# Shaping a minibinder for a TIGR02391 family protein

The target is a TIGR02391 family protein from Actinomycetes, or possibly one domain of it. Its binding site spans helices, loops and a short strand, mixing hydrophobic side chains with many arginines.

Target sequence: MTTVGPNHLTKRRPELFTLRQGQLDEVLTFVGLRVEDTGNVHRGPRSSTLDEASRNAASLRAELRRRDTHDEVLRYCTVELLKKNNFHASLEATKSVFERVRQISGLSADGAALIDAALSLGKSGTPVIAINGLVSHTDRDEQTGFANLIKGLAGMYRNPVAHDPRALRTVTDTQLLELATALSLIHRRLDVATVTRPPT

Starting binder: EITYTVEQDKDGNITLTFDNLDDFPDFDGIKSVEVTFSPDGEITYTPDTDNIDDEKDFLDKLEALVEAVLVDISQ

Predicted starting complex, target first:
Amino acid sequence: MTTVGPNHLTKRRPELFTLRQGQLDEVLTFVGLRVEDTGNVHRGPRSSTLDEASRNAASLRAELRRRDTHDEVLRYCTVELLKKNNFHASLEATKSVFERVRQISGLSADGAALIDAALSLGKSGTPVIAINGLVSHTDRDEQTGFANLIKGLAGMYRNPVAHDPRALRTVTDTQLLELATALSLIHRRLDVATVTRPPT
Amino acid sequence: EITYTVEQDKDGNITLTFDNLDDFPDFDGIKSVEVTFSPDGEITYTPDTDNIDDEKDFLDKLEALVEAVLVDISQ
């Protein structure tokens, strides 16, 4: 008995495709619009091409995946943003860390105030979010360093963007990949972090 | 330029086909692949060969191409 080849290859979700129903509906609309354009006769397949910008953005997103970029970073480094410019992708990806910290901590603050409120040891020596057990001096140094890393990245990629003209800032593919690696490290530590006390 | 074809069959399945991938070095010499979206949300793909050296790498690239097509269509 021979089985059909790879025609029934996978039910892999979401690691194969993270496409949402809204994106699928766009493809359906594309087919429907072509039918309407031809009047009352339904047409067969529609062919087109991906321009160089679209292909380059797809290549960059595939490279982000090959580098095992964290899903929270990938969620914001979409082909749409990468096609337009890396500056916006880097901004949205950096914002994702603050959104995660808000979600985990329950705090509504932003920027450095959020990071200090969520991750600082404070007078109690107990942060809202702990990235380790806080047993040793090295553990506490790591906690403080993690907070400082996040604040440093915000200073480089998030805070000045609101005030700078876009034409004065560029982010190369290499810089985006480097940033995505740093943000992935941060998100992976947050994935296993614990809430050690309720937010105040 | 990468060419693509989109069609919908009578059952509502949408098939997206890339047919000139072998013009590009990134796809391991694979020429074509069909990606099928069923009405119930299932996604499958069928390359023109069973021999894919690094299937995860190919899938990452294929997903990015599908996303690029959806962006292109929405423009």
């Amino acid at each position: 008995m021979t089985t059909v080849g790879p025609n029934h290859l996978t039910k892999r979700r979401p690691e194969l495709f993270t496409l949402r129903q809204g994106q699928l509906d766009e493809v359906l609309t594309f087919v429907g619009l072509r039918v309407e354009d031809t009047g009352n006769v339904h047409r067969g397949p529609r062919s087109s091409t991906l321009d160089e910008a679209s292909r380059n953005a797809a290549s960059l997103r595939a490279e982000l995946r090959r580098r095992d970029t964290h899903d929270e970073v990938l969620r914001y480094c979409t082909v749409e943003l990468l096609k337009k410019n890396n500056f916006h992708a880097s901004l949205e990806a950096t914002k994702s860390v603050f959104e995660r910290v808000r979600q985990i901590s329950g705090l509504s603050a932003d920027g450095a105030a959020l990071i200090d409120a969520a991750l600082s040891l404070g007078k109690s020596g107990t942060p809202v979010i702990a990235i380790n057990g806080l047993v040793s001096h090295t553990d506490r140094d790591e906690q403080t360093g993690f907070a400082n890393l996040i604040k440093g990245l915000a200073g480089m990629y998030r805070n000045p963007v609101a005030h700078d003209p876009r034409a004065l800032r560029t982010v190369t593919d290499t810089q985006l990949l480097e940033l995505a690696t740093a943000l992935s490290l941060i998100h992976r530590r947050l994935d296993v972090a614990t809430v050690t006390r309720p937010p105040t | 330029e990468i060419t693509y074809t989109v069609e919908q069959d009578k059952d509502g399945n949408i098939t997206l086909t890339f047919d000139n991938l072998d013009d590009f070095p990134d796809f391991d010499g694979i020429k074509s692949v069909e990606v099928t979206f069923s009405p119930d949300g299932e996604i499958t793909y069928t390359p023109d060969t069973d021999n894919i050296d690094d299937e995860k790498d190919f899938l990452d690239k294929l997903e990015a191409l599908v996303e690029a097509v959806l962006v292109d269509i929405s423009q």

Every structure and effect described here is computed by a model, not measured. The 75-residue binder starts with its first strand paired to the target's strand and its helix lying across the site. Each trial mutates the binder and is compared with the parent sequence, the best design so far.

## 1. I2->M/E7->V/F24->H/Y45->F

Binder I2 and F24 rest on target R55, E7 lies against target P45, and Y45 grazes target L9 and T10. What follows from replacing all four?

Prediction: The variant scores below the parent sequence. M2, V7 and H24 keep the old contacts, and F45 remains marginal. Elsewhere, packing on target F17, T49 and L50 thins, which may explain the decline.

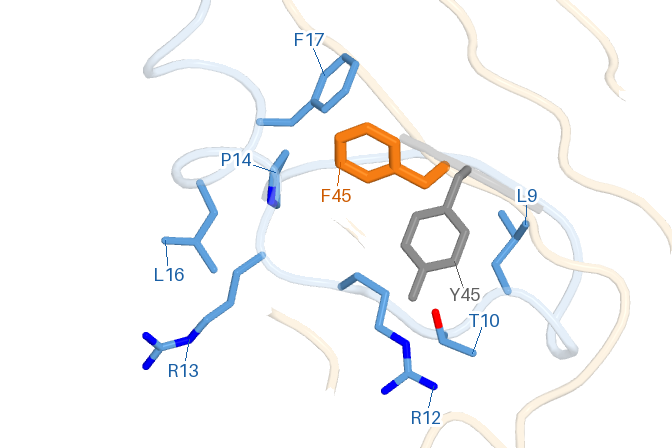
Y45->F near target L9, T10 and R13, with the old side chain gray, the new one orange and target residues blue. The close-ups each come from a single predicted structure, whose polar contacts are dashed; the description keeps to bonds found in a majority of the models.

## 2. T3->F/E67->M

T3 hardly reaches the target, while E67 forms a salt bridge with target R61 and a hydrogen bond to the target's V79 backbone. How do two hydrophobic replacements fare?

Prediction: The variant is predicted to bind much more weakly. F3 gains packing on target T49, and M67 lies against target L19 and R61. Methionine cannot reproduce the carboxylate's polar bonds, the likely cost.

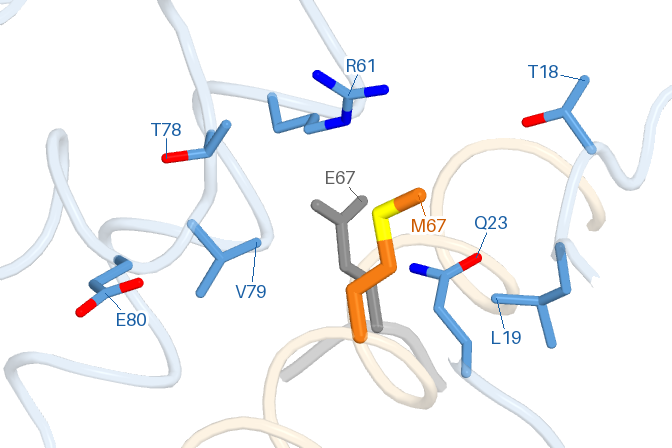
E67->M among target L19, R61 and V79.

## 3. I2->L/E63->A/V66->W/L70->N

I2 pairs with the backbone of target L50, and E63 bonds to target T18 and R65. V66 and L70 cover the hydrophobic patch around target L19. What happens when these change together?

Prediction: The predicted effect is strongly negative, and no reliable pose emerges. Lost polar bonds, a bulky tryptophan and a polar asparagine on a hydrophobic surface could each contribute.

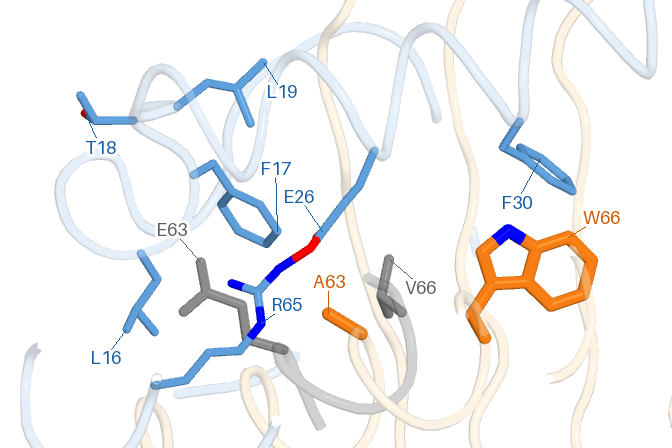
E63->A and V66->W near target F17, T18, L19 and R65.

## 4. D60->Y/V69->A

On the binder's helix, D60 leans on target R65 and V69 on target L50. What comes of enlarging one and shrinking the other?

Prediction: This pair is predicted to bind more tightly and becomes the parent sequence. Y60 spreads across target A62, R65 and R66, while A69 nearly lets go of target L50. Aromatic rings pack well against arginines, so tyrosine plausibly supplies the gain, though it is not tested alone.

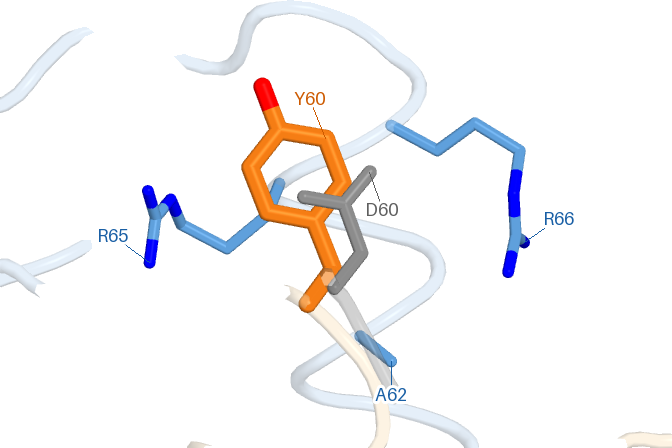
D60->Y beside target A62, R65 and R66.

## 5. V6->I/F18->W/E63->K/L70->I

V6 pairs with target R46, F18 skims target L50, and L70 touches target V27. E63 bonds to target T18, L19 and R65. How does a charge reversal combine with three hydrophobic swaps?

Prediction: The variant scores far below the parent sequence, with no trustworthy placement. Lysine is the natural suspect, since it cannot accept hydrogen bonds and would face the positive target R65.

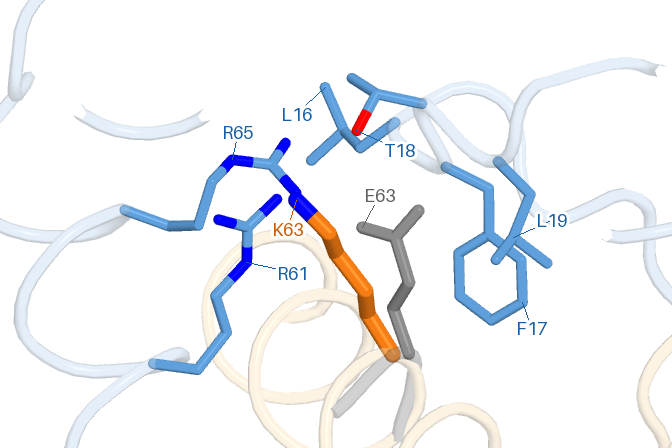
E63->K overlaid on the parent pose, near target T18, L19 and R65.

## 6. T46->L/K56->Q/E63->Y/E67->F

T46 contacts target L9, and K56 contacts target L16. E63 and E67 form salt bridges with target R65 and R61, respectively. What do aromatic rings do in these positions?

Prediction: The combination is predicted to be severely damaging, leaving the pose uncertain. Removing both carboxylates probably matters most. A ring that suits position 60 need not suit other positions facing arginine.

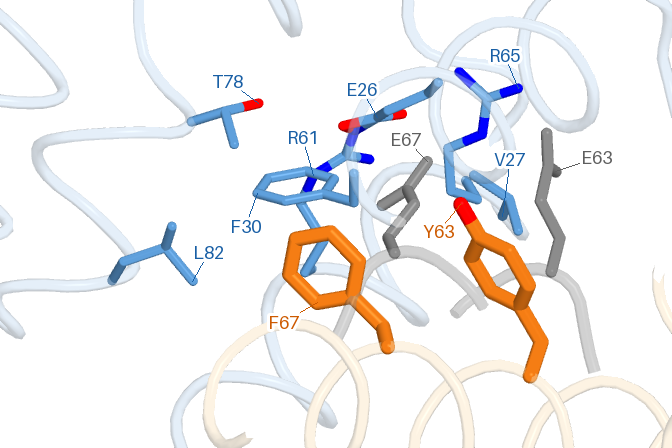
E63->Y and E67->F with target R61, R65 and nearby residues.

## 7. D26->F/N51->D/K61->D

D26 and N51 only brush target S59 and R12. K61 sits near target R66, which shares its positive charge. What does rearranging these charges do?

Prediction: The predicted effect is positive, and all three mutations are carried forward. D61 forms a salt bridge with target R66, whereas F26 and D51 make no lasting contact. Turning repulsion into attraction is the simplest explanation, although binder I43 also gains a backbone bond to target R13.

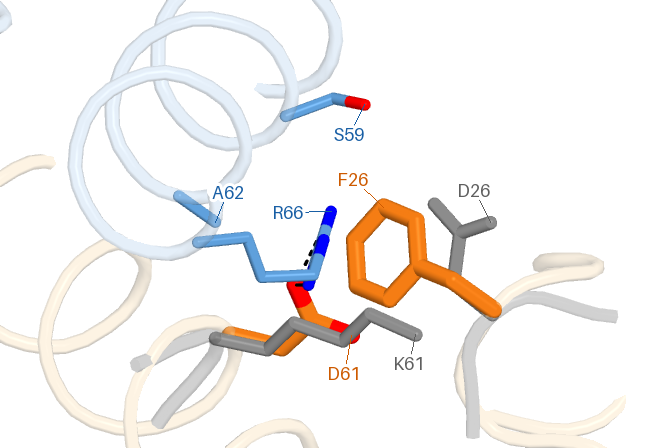
K61->D and D26->F near target S59, A62 and R66.

## 8. E55->D/L65->I

E55 packs against target R13 and forms a salt bridge with it. L65 has only a glancing contact with target L50 and A58. Do two conservative swaps matter?

Prediction: The variant is predicted to bind more weakly. I65 remains peripheral, but D55 loses target R13, as does the backbone of binder I43. Aspartate keeps the charge yet seems too short to reach.

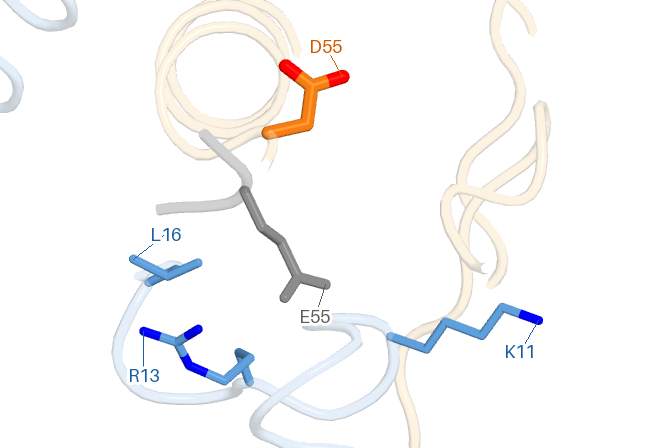
E55->D near target K11, R13 and L16.

## 9. T49->S/A64->K

Binder T49 makes scant contact with target L9, while A64 nestles against target A58 and R61. What is the effect of serine and lysine here?

Prediction: The pair scores far below the parent sequence and yields no dependable pose. A long, positive lysine probably fits poorly in a close-packed spot bordered by arginines.

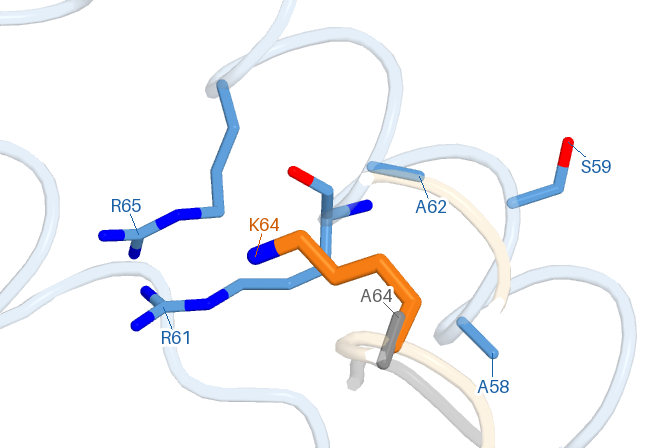
A64->K overlaid on the parent pose, near target A58, R61 and R65.

## 10. D23->E/G41->Y/D57->P

D23 and G41 lie at the fringe, near target R55 and P14. D57, in the helix, rests on target R66. How does the binder respond to these replacements?

Prediction: The predicted effect is strongly negative, even though Y41 packs on target Q21, L24, D25 and L28. E23 has no stable partner, P57 largely leaves target R66, and Y60 loses target A62. Proline may distort the helix, and replacing glycine may strain the strand.

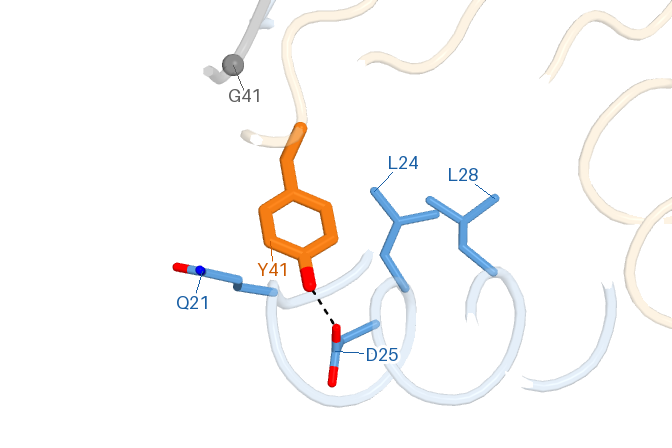
G41->Y against target Q21, L24, D25 and L28.

## 11. E42->R/Y60->F

E42 forms a salt bridge with target R12, and Y60 covers target A62, R65 and R66. What follows from reversing a charge and removing a hydroxyl?

Prediction: Much weaker binding is predicted. F60 retains tyrosine's packing, but R42 has no consistent partner, and binder E55 loses its salt bridge with target R13. That points toward the charge reversal, without excluding a role for the hydroxyl.

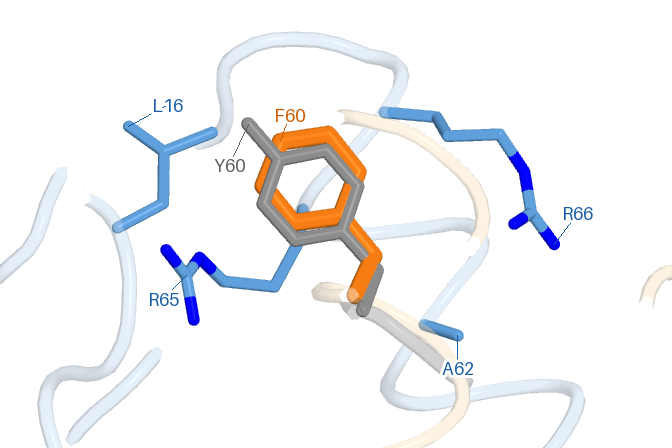
Y60->F beside target A62, R65 and R66.

## 12. F18->Y/F37->L/L62->M

Binder F18 is at the edge of target L50. F37 spans target F17, L19, R20, Q21 and L24, and L62 also touches target F17. How sensitive is this region to shape?

Prediction: The variant scores below the parent sequence, and its pose moves. Y18 stays marginal, L37 keeps only target F17, and M62 disengages. Leucine apparently cannot cover the surface that the ring did.

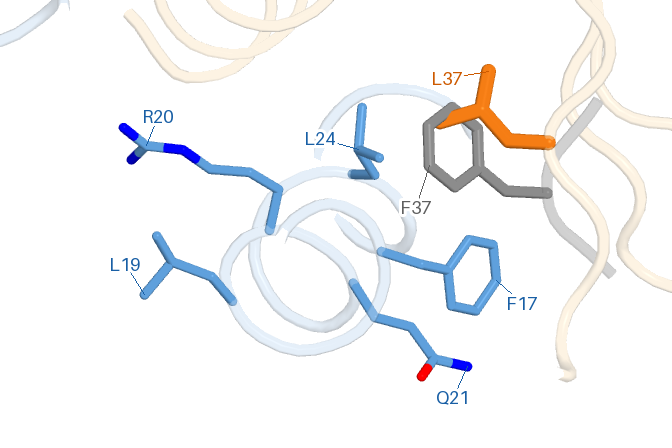
F37->L near target F17, L19, R20, Q21 and L24.

## 13. K10->N/F37->S/Y45->P/E63->R

K10 has no regular partner, F37 covers the patch around target L19, and Y45 pairs with the target's K11 backbone. E63 hydrogen-bonds to target T18 and L19. What does this set do?

Prediction: It is predicted to be highly damaging, and the binder shifts. S37 moves to target D25 and L28, P45 loses the backbone pairing, and R63 meets the like charge of target R65. Several anchors go at once, so the blame is probably shared.

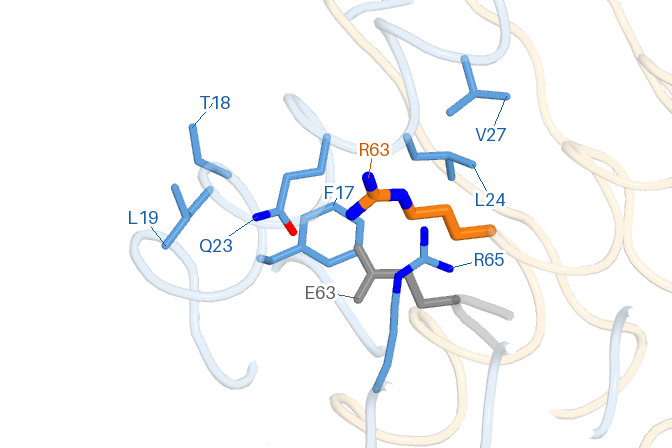
E63->R near target F17, T18, L19 and R65.

## 14. P47->E/E67->V

P47 lightly touches target L9 and K11, while E67 bonds to target R61 and V79. What happens when one position gains a glutamate and the other gives one up?

Prediction: The variant is predicted to bind far more weakly. E47 only grazes target N7, and V67 packs on target L82. Binder E63 picks up target R61, but this seemingly cannot replace the bonds of E67.

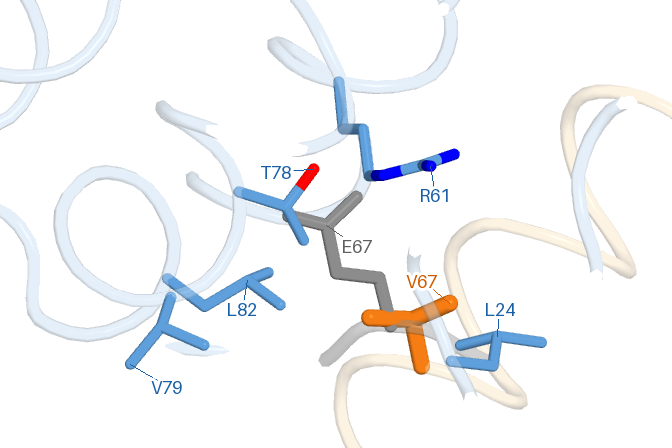
E67->V among target R61, V79 and L82.

## 15. K10->H/Y60->N/A68->W

K10 stays clear of the target, Y60 lies across target R65 and R66, and A68 touches target L50. What comes of redistributing bulk along the helix?

Prediction: The result scores far below the parent sequence, without a credible pose. Tryptophan may crowd target L50, while asparagine would give up the broad packing of Y60.

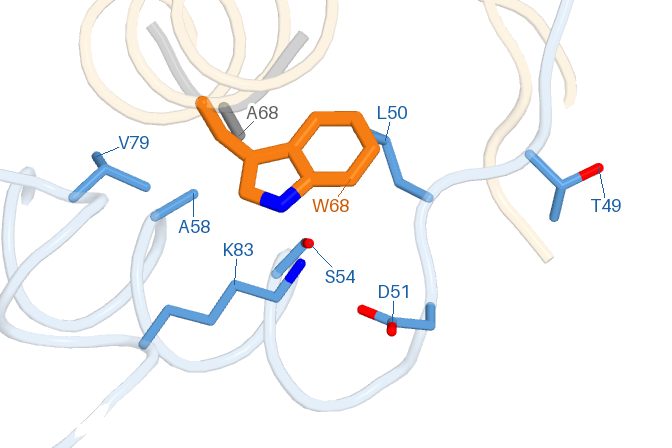
A68->W overlaid on the parent pose, near target L50, S54 and A58.

## 16. E1->Q/F27->M/S38->A/D53->K

E1 and S38 just reach target T49 and Q21, while F27 and D53 have no persistent target contact. What effect do these outlying positions have?

Prediction: The set is predicted to be advantageous and becomes the parent sequence. Q1 packs on target T49, and binder D23 gains a backbone hydrogen bond with target R55. The other mutated positions gain no contacts, so the improvement is only partly explained.

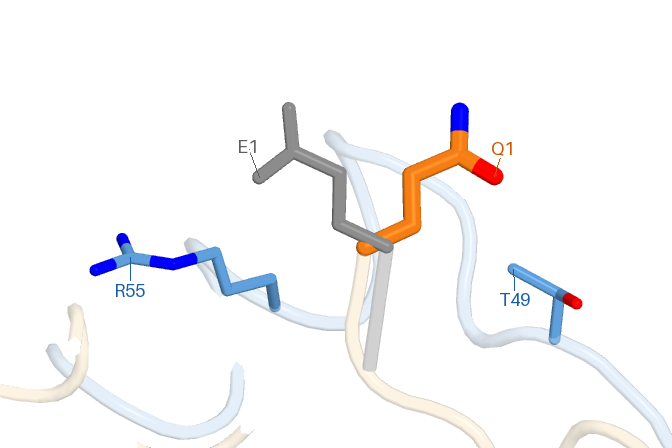
E1->Q near target T49 and R55.

## 17. Q1->H/I14->L/T44->Q/Y60->E

Q1 touches target T49, and T44 touches target T10 and R12. I14 fits against target Q21, L24, D25 and L28, and Y60 against target A62, R65 and R66. How do these replacements compare?

Prediction: The predicted effect is strongly negative. H1 and Q44 preserve their contacts, but L14 retains only target L28. E60 forms a salt bridge with target R65 while abandoning target A62 and R66. The lost packing likely outweighs the new charge pair.

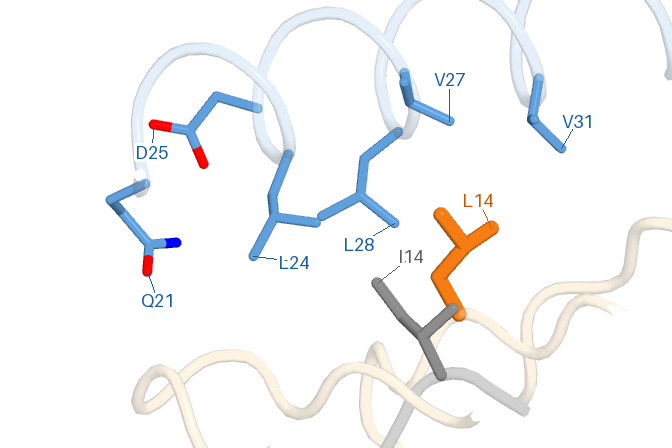
I14->L near target Q21, L24, D25 and L28.

## What the predictions favor

The best design comes from trial 16 and carries E1->Q/D26->F/F27->M/S38->A/N51->D/D53->K/D60->Y/K61->D/V69->A. It scores far above the starting binder, with a confidently modelled interface.

Final binder: QITYTVEQDKDGNITLTFDNLDDFPFMDGIKSVEVTFAPDGEITYTPDTDDIKDEKDFLYDLEALVEAALVDISQ

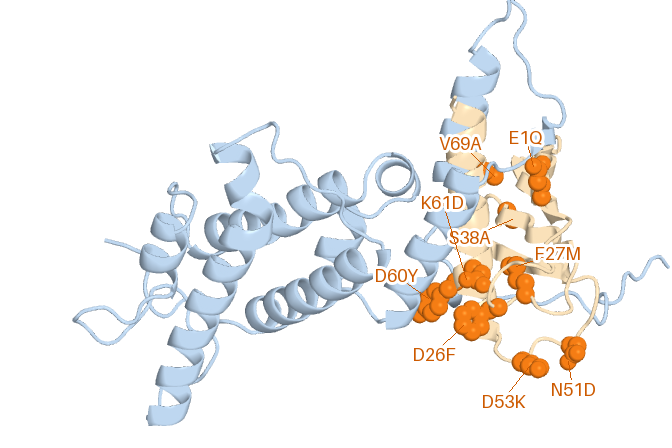
The final complex, with the target pale blue, the binder pale orange and the mutated side chains as orange spheres.

Because mutations come in groups, the role of each position remains an inference. The predictions favor acidic binder residues that reach the target's arginines: E42 for R12, E55 for R13, D61 for R66, E63 for R65 and E67 for R61. E63 and E67 also hydrogen-bond to the target's backbone, and every variant replacing either scores far below its parent.

Elsewhere, shape appears to lead. The favored binder has tyrosine at 60 across the target's arginine-rich helix, phenylalanine at 37 over target F17 and L19, isoleucine at 14 against target L24 and L28, and small alanines at 64 and 68. Its first strand pairs with the target's backbone at R46, S48 and L50, and its fourth at K11 and R13.

The predictions argue against positive charges facing the arginines, shortening the acid at 55, bulk at 64 or 68, and new prolines in the helix or paired strands.